# Refining a minibinder against a VOC family protein

The target is a VOC family protein from an Alphaproteobacteria bacterium.

Target sequence: MARIKHIALVTDDPAKTAEFYKQHFGLTELYRRPTDTGEKGVWLSDGYIYFAILKYGTGDAPKLGPGQTSDLRGIHHIGFQVDDIQETAAALEAAGVQPAPMDRSRPREVRPMGPPSEAVNLKYLGPDAVHFDVRQRGWDEAIELGMDRYELTPANEKAAE

Starting binder sequence: MRYRLKLLGVKLIAEVKDDYIEVFMFPQSDNPLEMKKIQDELAKAVSKYLNTDKPVYFVVIDD

Here is the predicted structure of the unmutated complex.
Amino acid sequence: MARIKHIALVTDDPAKTAEFYKQHFGLTELYRRPTDTGEKGVWLSDGYIYFAILKYGTGDAPKLGPGQTSDLRGIHHIGFQVDDIQETAAALEAAGVQPAPMDRSRPREVRPMGPPSEAVNLKYLGPDAVHFDVRQRGWDEAIELGMDRYELTPANEKAAE
Amino acid sequence: MRYRLKLLGVKLIAEVKDDYIEVFMFPQSDNPLEMKKIQDELAKAVSKYLNTDKPVYFVVIDD
């Protein structure tokens, strides 16, 4: 069974919006990505959900569905964590589910290609062209990294910094 | 085996697989050339830390 693990919200001011949720609901900030004029995004979590609070600019037009414009605000997509990303992707595509037209948010792996398919974030269009993500691994790791809910490996004290 | 490390000022999770190391991290730069340079340096640091010649793959979490 898949699990809902990711929500992406688009706003004019990620820092201000993130402060609202931190103040009223005690969410933990995992990471933030600054720009020249503020924050490109702030990521929060309750310990389970990877909650992205994003600012879309003119270069993000491909992330818009039917009836949406560059001034889109609110929930943009949800993410499903699955047990087998290759099996899920094959089934979705065999059922005629359309891949989302945009994929430039993904980091480029420059080391030898391995089986990174378990960690890929795939993007699709659901009913009414609502975007959704599918991922096997990555969101739990982001929450772990960002919440500091881990002890550094002991040998890390020698290699740190 | 799974390691929670901070190398070159970057927090990361390194998972040791049979034939490779998988590294999870947050983005460190919006510039692709700078990001590649950071990943190259981190791959060396991870390999040295783990004393391994396994290839290092990166999962940069930016969604």

Every structure and binding outcome here is a computer prediction rather than a measurement.

## Design 1

Problem: What does Phe26 to Pro, in the binder's third strand, do to the starting design?

Solution: Predicted binding is weaker. Phe26 lies against target Tyr31, Ala142, Leu145 and Gly146, whereas proline keeps only Tyr31. The ring probably covers too little of this largely nonpolar patch, and proline also tends to fit poorly in strands. The starting sequence remains the working design.

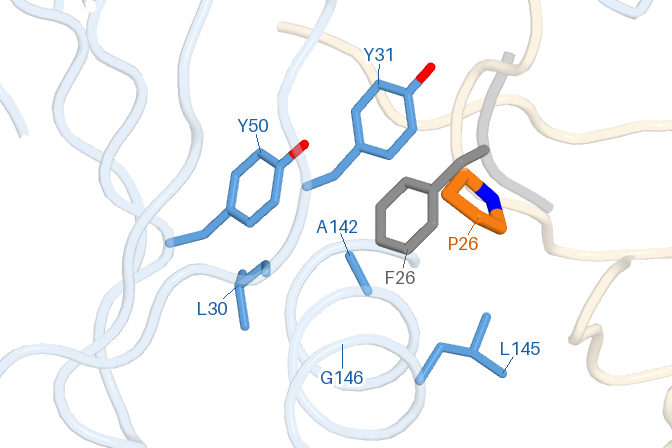
Phe26 to Pro near target Tyr31, Ala142 and Leu145, with the old side chain gray, the new one orange and target residues blue. These views use one predicted model apiece and draw its polar contacts as dashes; the text counts only contacts that most of the models share.

## Design 2

Problem: How does Lys36 to Leu, in the binder's helix, fare?

Solution: The replacement is predicted to be neutral. Lysine rests against target Val110, which leucine only grazes. That contact seems to contribute little, and Lys36 stays.

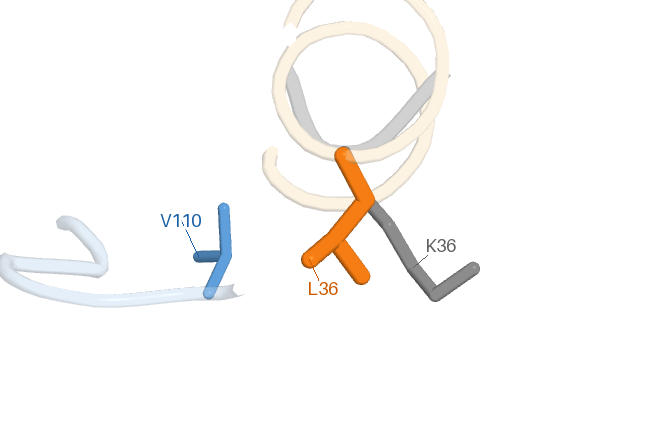
Lys36 to Leu beside target Val110.

## Design 3

Problem: Back in the third strand, what follows from Phe26 to Leu?

Solution: This design is predicted to bind better. Leucine gives up target Gly146 but, unlike proline, retains Tyr31, Ala142 and Leu145. Binder Lys11 also settles against target Leu145, though a few contacts elsewhere disappear. A smaller, flexible hydrophobic side chain may fit this patch more comfortably than an aromatic ring. Leu26 enters the working design.

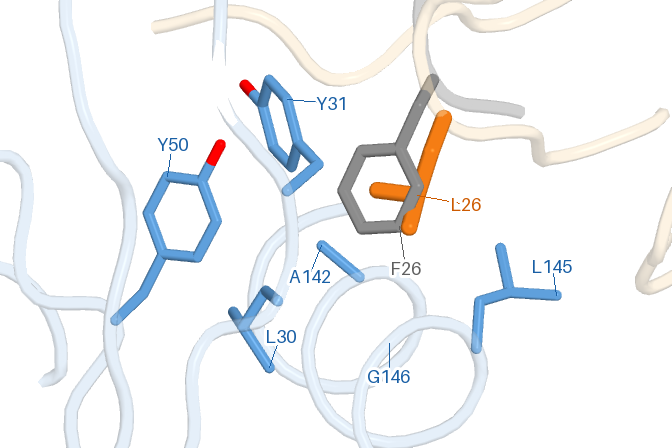
Phe26 to Leu among target Tyr31, Ala142, Leu145 and Gly146.

## Design 4

Problem: What happens with Arg4 to Ser, Lys11 to Leu and Phe24 to Gln, one in each of the binder's first three strands?

Solution: The predicted effect is strongly negative. Ser4 keeps the backbone hydrogen bonds to target Thr153 but lacks arginine's salt bridge to target Glu144. Leu11 still meets target Tyr150, yet loses the salt bridge to Asp148 and the hydrogen bond to Leu145's backbone. Gln24 touches only target Glu141, where phenylalanine also covers Arg137 and Gly138. Any of these losses could matter, and none of the replacements is kept.

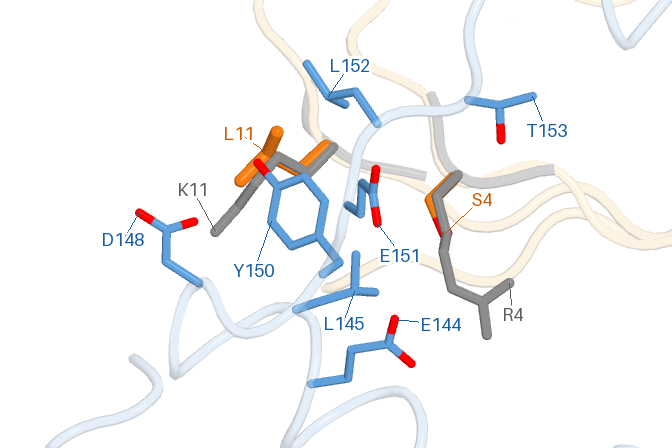
Arg4 to Ser and Lys11 to Leu near target Glu144, Asp148 and Tyr150.

## Design 5

Problem: How does the binder respond to Asp30 to Ala in a loop, Tyr57 to Asn in the fourth strand and Asp63 to Ala at the C-terminus?

Solution: Predicted binding is much weaker. Ala30 cannot form aspartate's salt bridge with target Arg33, and Asn57 leaves target Gly114 and Pro115, where the tyrosine ring rests. Ala63 keeps a backbone hydrogen bond to target Tyr50 but loses bonds to Trp43, Asn121 and Trp139 and a salt bridge to Arg135. With three sites stripped together, their shares cannot be separated. The working design stands.

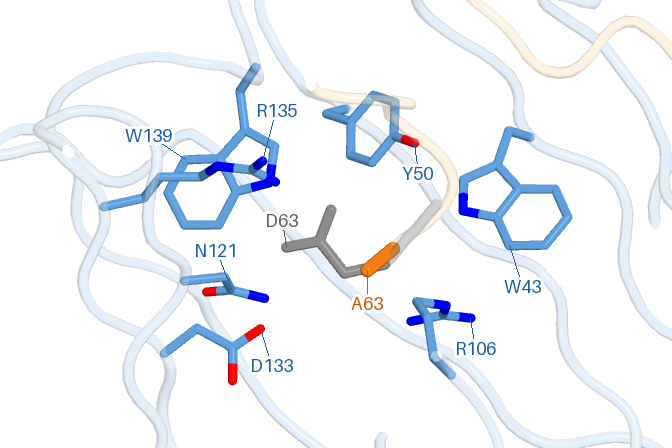
Asp63 to Ala near target Trp43, Tyr50, Asn121, Arg135 and Trp139.

## Design 6

Problem: What is the effect of Gln39 to Val in the binder's helix?

Solution: Predicted binding is essentially unchanged. Neither side chain makes lasting contact with the target, so valine's nonpolar surface probably has nothing to engage there. Gln39 is retained.

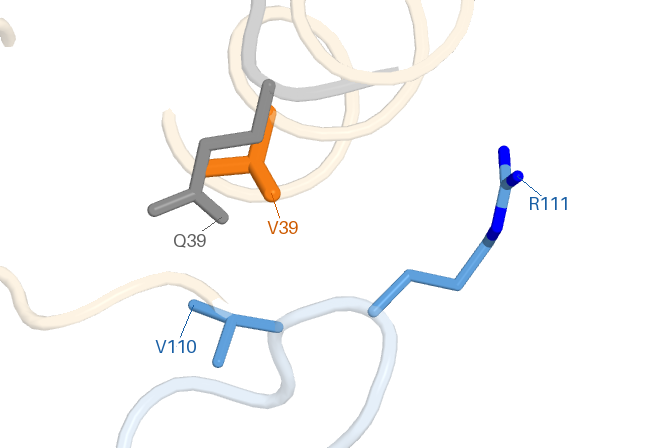
Gln39 to Val with target Val110 and Arg111.

## Design 7

Problem: Further along the helix, what does Tyr49 to Glu do?

Solution: The predicted effect is neutral. Both side chains lie against target Lys158, and glutamate adds a salt bridge to it. Such a pair may gain little more than it costs to draw the charges away from water. Tyr49 stays.

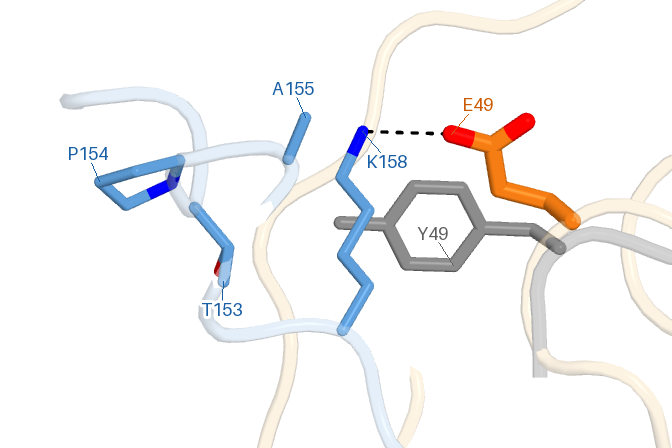
Tyr49 to Glu near target Ala155 and Lys158.

## Design 8

Problem: How do Ile13 to His in the binder's second strand, Glu22 to Tyr in the third and Tyr49 to Leu in the helix fare together?

Solution: The combination is predicted to bind worse. Ile13 spans Glu141, Glu144 and Leu145 on a target helix, while histidine reaches only Glu141. Tyr22 trades a salt bridge with target Arg137 for contact with Pro116, Glu118 and Ala119, including a hydrogen bond to the proline's backbone. Leu49 still meets target Lys158. Thinner coverage of the target helix is a plausible cause, though it is not isolated. All three are set aside.

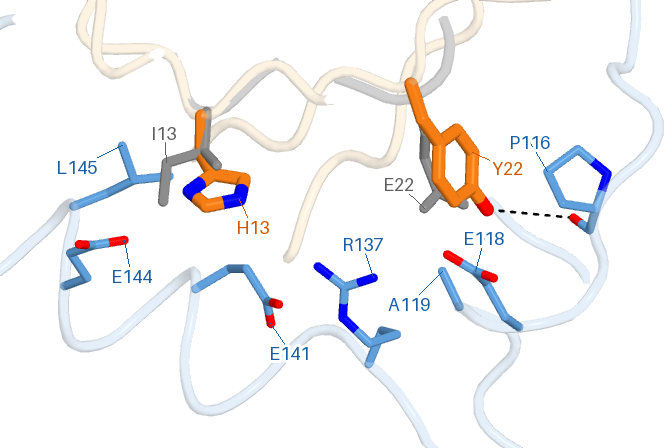
Ile13 to His and Glu22 to Tyr near target Pro116, Arg137, Glu141 and Leu145.

## Design 9

Problem: What comes of Pro27 to Gln, in the loop after the binder's third strand?

Solution: This design is predicted to bind about as well as the working design. Proline touches target Tyr31, and glutamine touches target Arg33 instead. Meanwhile, binder Asp63 gains a backbone hydrogen bond to target His6 and loses bonds to Tyr50 and Asn121. The exchanges appear to cancel, and the replacement is not adopted.

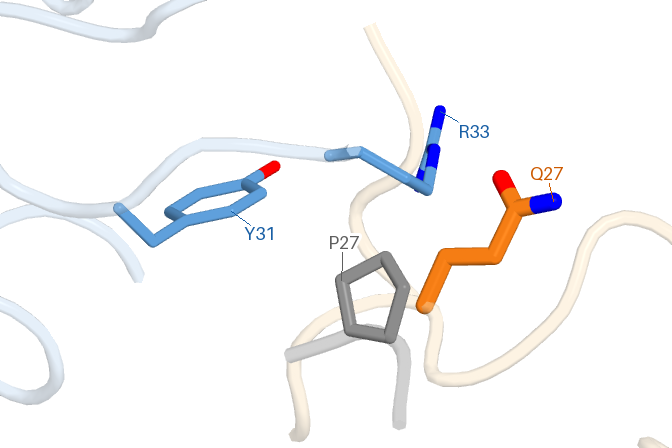
Pro27 to Gln beside target Tyr31 and Arg33.

## Design 10

Problem: What if Glu22 to Leu in the third strand accompanies two binder loop replacements, Asn51 to Gly and Asp62 to Gly?

Solution: The predicted effect is positive. Leu22 gives up the salt bridge to target Arg137 and nestles against Glu118 and Ala119, while binder Glu15 pairs with that arginine instead. Asp62 only skims the target, whereas Gly62 makes backbone hydrogen bonds to target Trp43 and Tyr50, perhaps because glycine lets the chain approach more closely. Position 51 has no stable contact either way. No single replacement can take the credit, and all three join the working design.

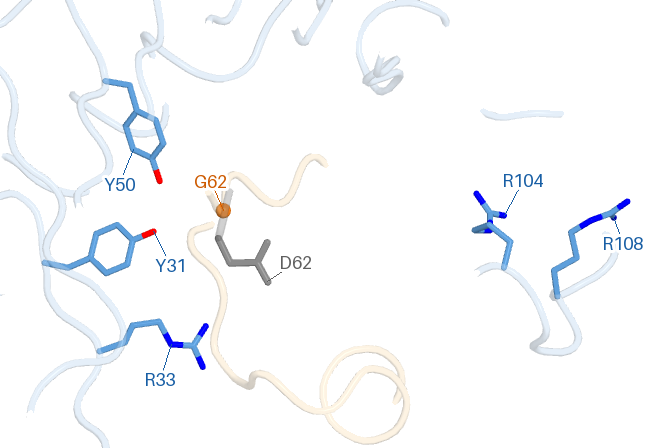
Asp62 to Gly near target Tyr31, Arg33 and Tyr50.

## Design 11

Problem: At the same third-strand position, what does Leu22 to Thr do?

Solution: It is predicted to be deleterious. Threonine loses leucine's contacts with target Glu118 and Ala119 and merely brushes Pro116. Backbone hydrogen bonds from binder Ile61 to target Tyr50 and from binder Gly62 to target Trp43 also vanish. The site seems to suit leucine's longer nonpolar reach, so Leu22 stays.

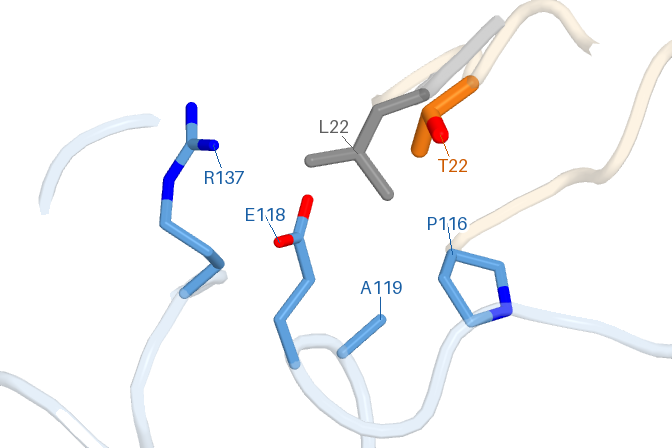
Leu22 to Thr near target Pro116, Glu118 and Ala119.

## Design 12

Problem: How does the binder take Leu12 to Val in its second strand, Tyr49 to Ile in its helix and Tyr57 to Leu in its fourth strand?

Solution: Predicted binding weakens. Position 12 hardly engages the target in either form, and Ile49 gains contact with target Lys158. The clearest loss is at position 57, where tyrosine lies against target Pro115 and Pro116 but leucine scarcely reaches the latter. Aromatic rings often stack well on prolines, which may explain the result, although the other replacements could contribute. None is carried forward.

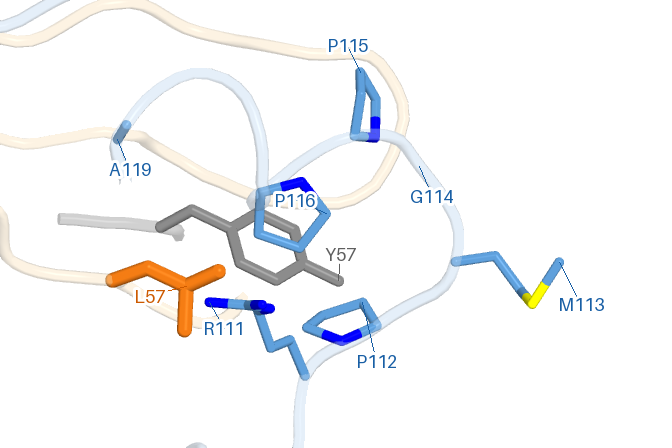
Tyr57 to Leu beside target Gly114, Pro115 and Pro116.

## Design 13

Problem: What follows from Tyr3 to Glu in the binder's first strand?

Solution: The design is predicted to bind far worse. Tyr3 has only a glancing contact with target Thr153, and glutamate holds none. Yet the binder shifts on the target, and its Arg4 loses both contact with target Leu152 and the backbone hydrogen bonds to Thr153. Tyrosine favors strand structure and may keep this edge aligned, so a residue can matter while touching little. Tyr3 is kept.

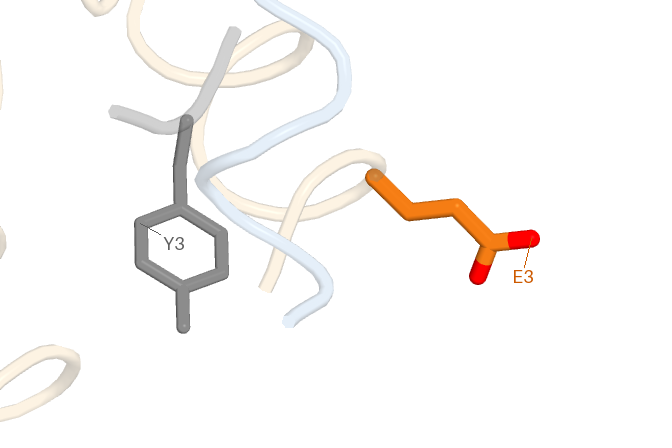
Tyr3 to Glu, with the old binder laid onto the new pose and no target residue near enough to draw.

## Design 14

Problem: With Leu22, Gly51 and Gly62 now in the binder, how does Pro27 to Gln fare?

Solution: This time predicted binding is stronger. Glutamine again exchanges target Tyr31 for Arg33, but now binder Asp63 also forms a salt bridge with that arginine. The neighboring Gly62 may give the tail the freedom to reach it. The contrast with Design 9 shows that a replacement's value can depend on the rest of the sequence. Gln27 joins the working design.

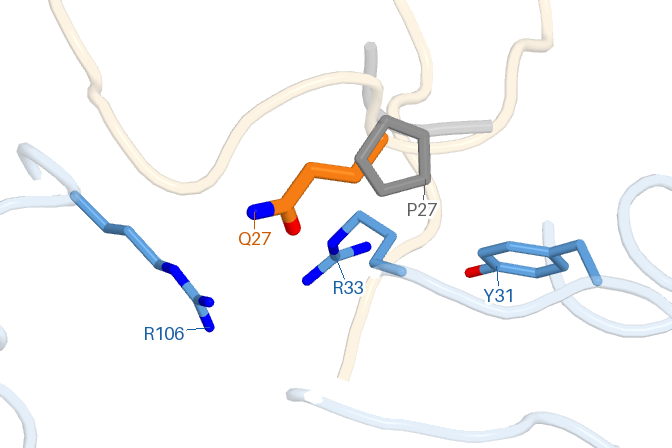
Pro27 to Gln with target Tyr31, Arg33 and Arg106.

## Design 15

Problem: What does Leu26 to Ile, which moves a side-chain branch in the binder's third strand, do?

Solution: The replacement is predicted to be neutral. Both isomers contact target Tyr31, Ala142 and Leu145, suggesting that hydrophobic size matters more here than branching. Leu26 remains.

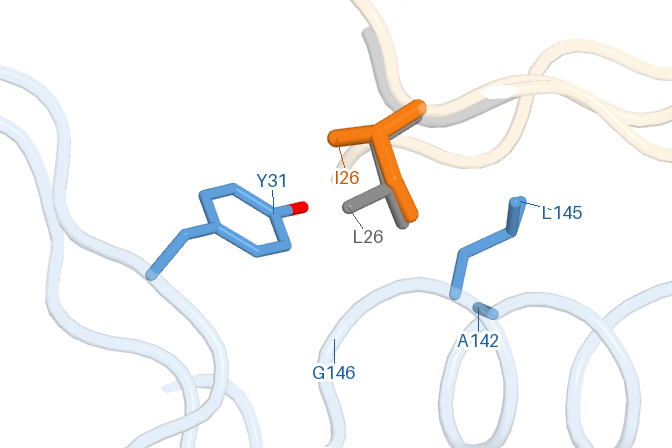
Leu26 to Ile among target Tyr31, Ala142 and Leu145.

## Design 16

Problem: How does Lys6 to Arg, in the binder's first strand, turn out?

Solution: Predicted binding stays about level. Arginine rests against target Leu152, which lysine only brushes, while binder Lys11 loses its salt bridge to target Asp148. These changes may offset each other, or both may be minor. Lys6 stays.

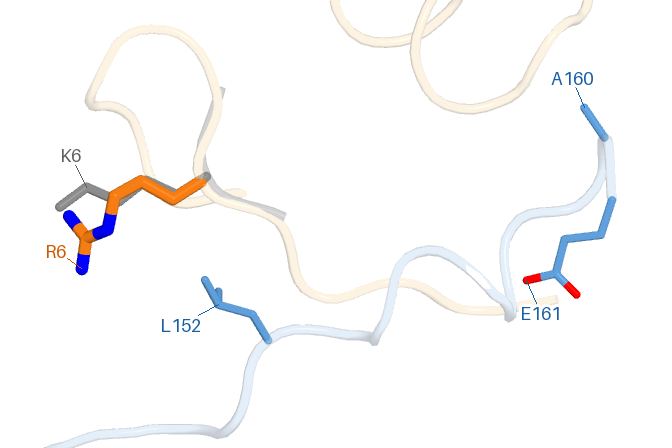
Lys6 to Arg near target Leu152, Ala160 and Glu161.

## Design 17

Problem: What results from Arg4 to Leu in the first strand, with Lys17 to Ile and Gln27 to Arg in the binder's loops?

Solution: The predicted effect is negative. Leu4 retains target Tyr150 but loses the salt bridge to Glu144 and the backbone hydrogen bonds to Thr153 and Asn156. Ile17 forfeits lysine's salt bridge with target Glu118, and Arg27 puts a positive charge beside target Arg33. Each change plausibly worsens the charge match, and the working design is unchanged.

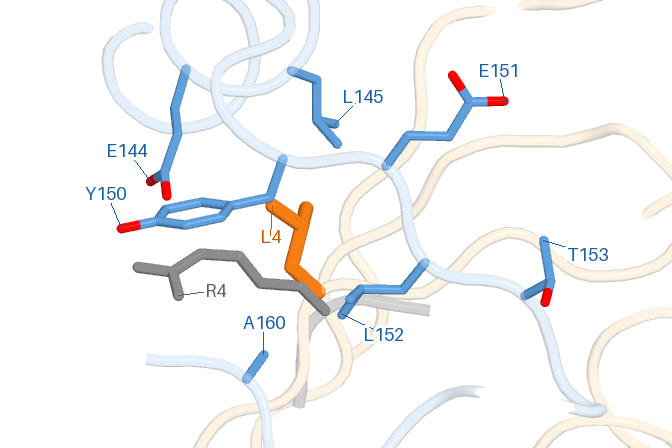
Arg4 to Leu near target Glu144, Tyr150 and Thr153.

## Design 18

Problem: What about Arg4 to Ile in the binder's first strand, Gln27 to Lys in a loop and Phe58 to Met in the fourth strand?

Solution: Predicted binding is far weaker. The binder cannot be placed reliably on the target, so there are no new contacts to explain the result. In the working design, Arg4 pairs with target Glu144, Gln27 lies against target Arg33 and Phe58 only grazes target Ala119. A lost salt bridge and repulsion between positive charges are possible causes, but remain guesses. None of the replacements is kept.

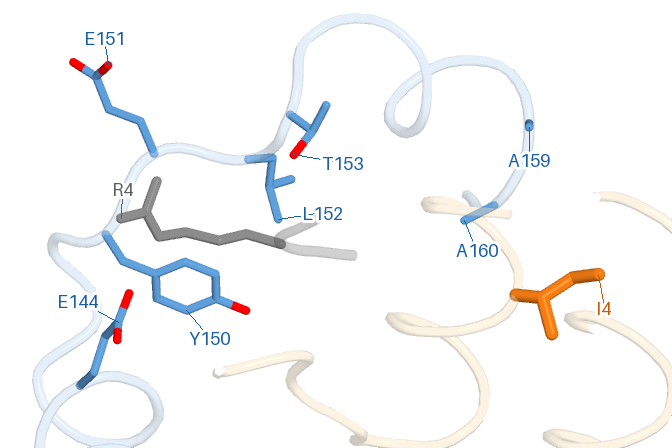
Arg4 to Ile, with the variant laid onto the earlier design's pose, near target Glu144, Tyr150 and Thr153.

## What the target wants from a binder

The best overall is Design 14, which is predicted to bind far better than the start. It carries Glu22 to Leu, Phe26 to Leu, Pro27 to Gln, Asn51 to Gly and Asp62 to Gly.

Final binder sequence: MRYRLKLLGVKLIAEVKDDYILVFMLQQSDNPLEMKKIQDELAKAVSKYLGTDKPVYFVVIGD

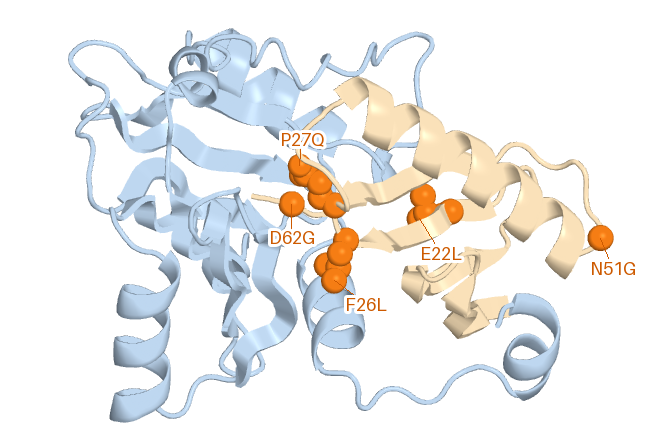
The final complex, with the target pale blue, the binder pale orange and side chains that differ from the start as orange spheres.

From single replacements, the predictions favor leucine or isoleucine at binder position 26, against target Tyr31, Ala142 and Leu145, and leucine over threonine at 22, against target Glu118 and Ala119. They favor tyrosine at 3, apparently to support backbone pairing with target Thr153. Glutamine at 27, beside target Arg33, helps once binder Leu22, Gly51 and Gly62 are present.

Grouped replacements give less certain guidance. They favor keeping the binder's charged Arg4, Lys11, Lys17 and Asp30 opposite target Glu144, Asp148, Glu118 and Arg33, respectively. They also point to the binder's hydrophobic Ile13 and Phe24 around target Glu141, an aromatic ring at 57 against target Pro115 and Pro116, and a flexible, acidic binder tail of Gly62 and Asp63.

The predictions disfavor proline at binder position 26, glutamate at 3, removing several salt bridges at once and, tentatively, a positive charge at 27. The single replacements tried at 6, 36, 39 and 49 make little predicted difference.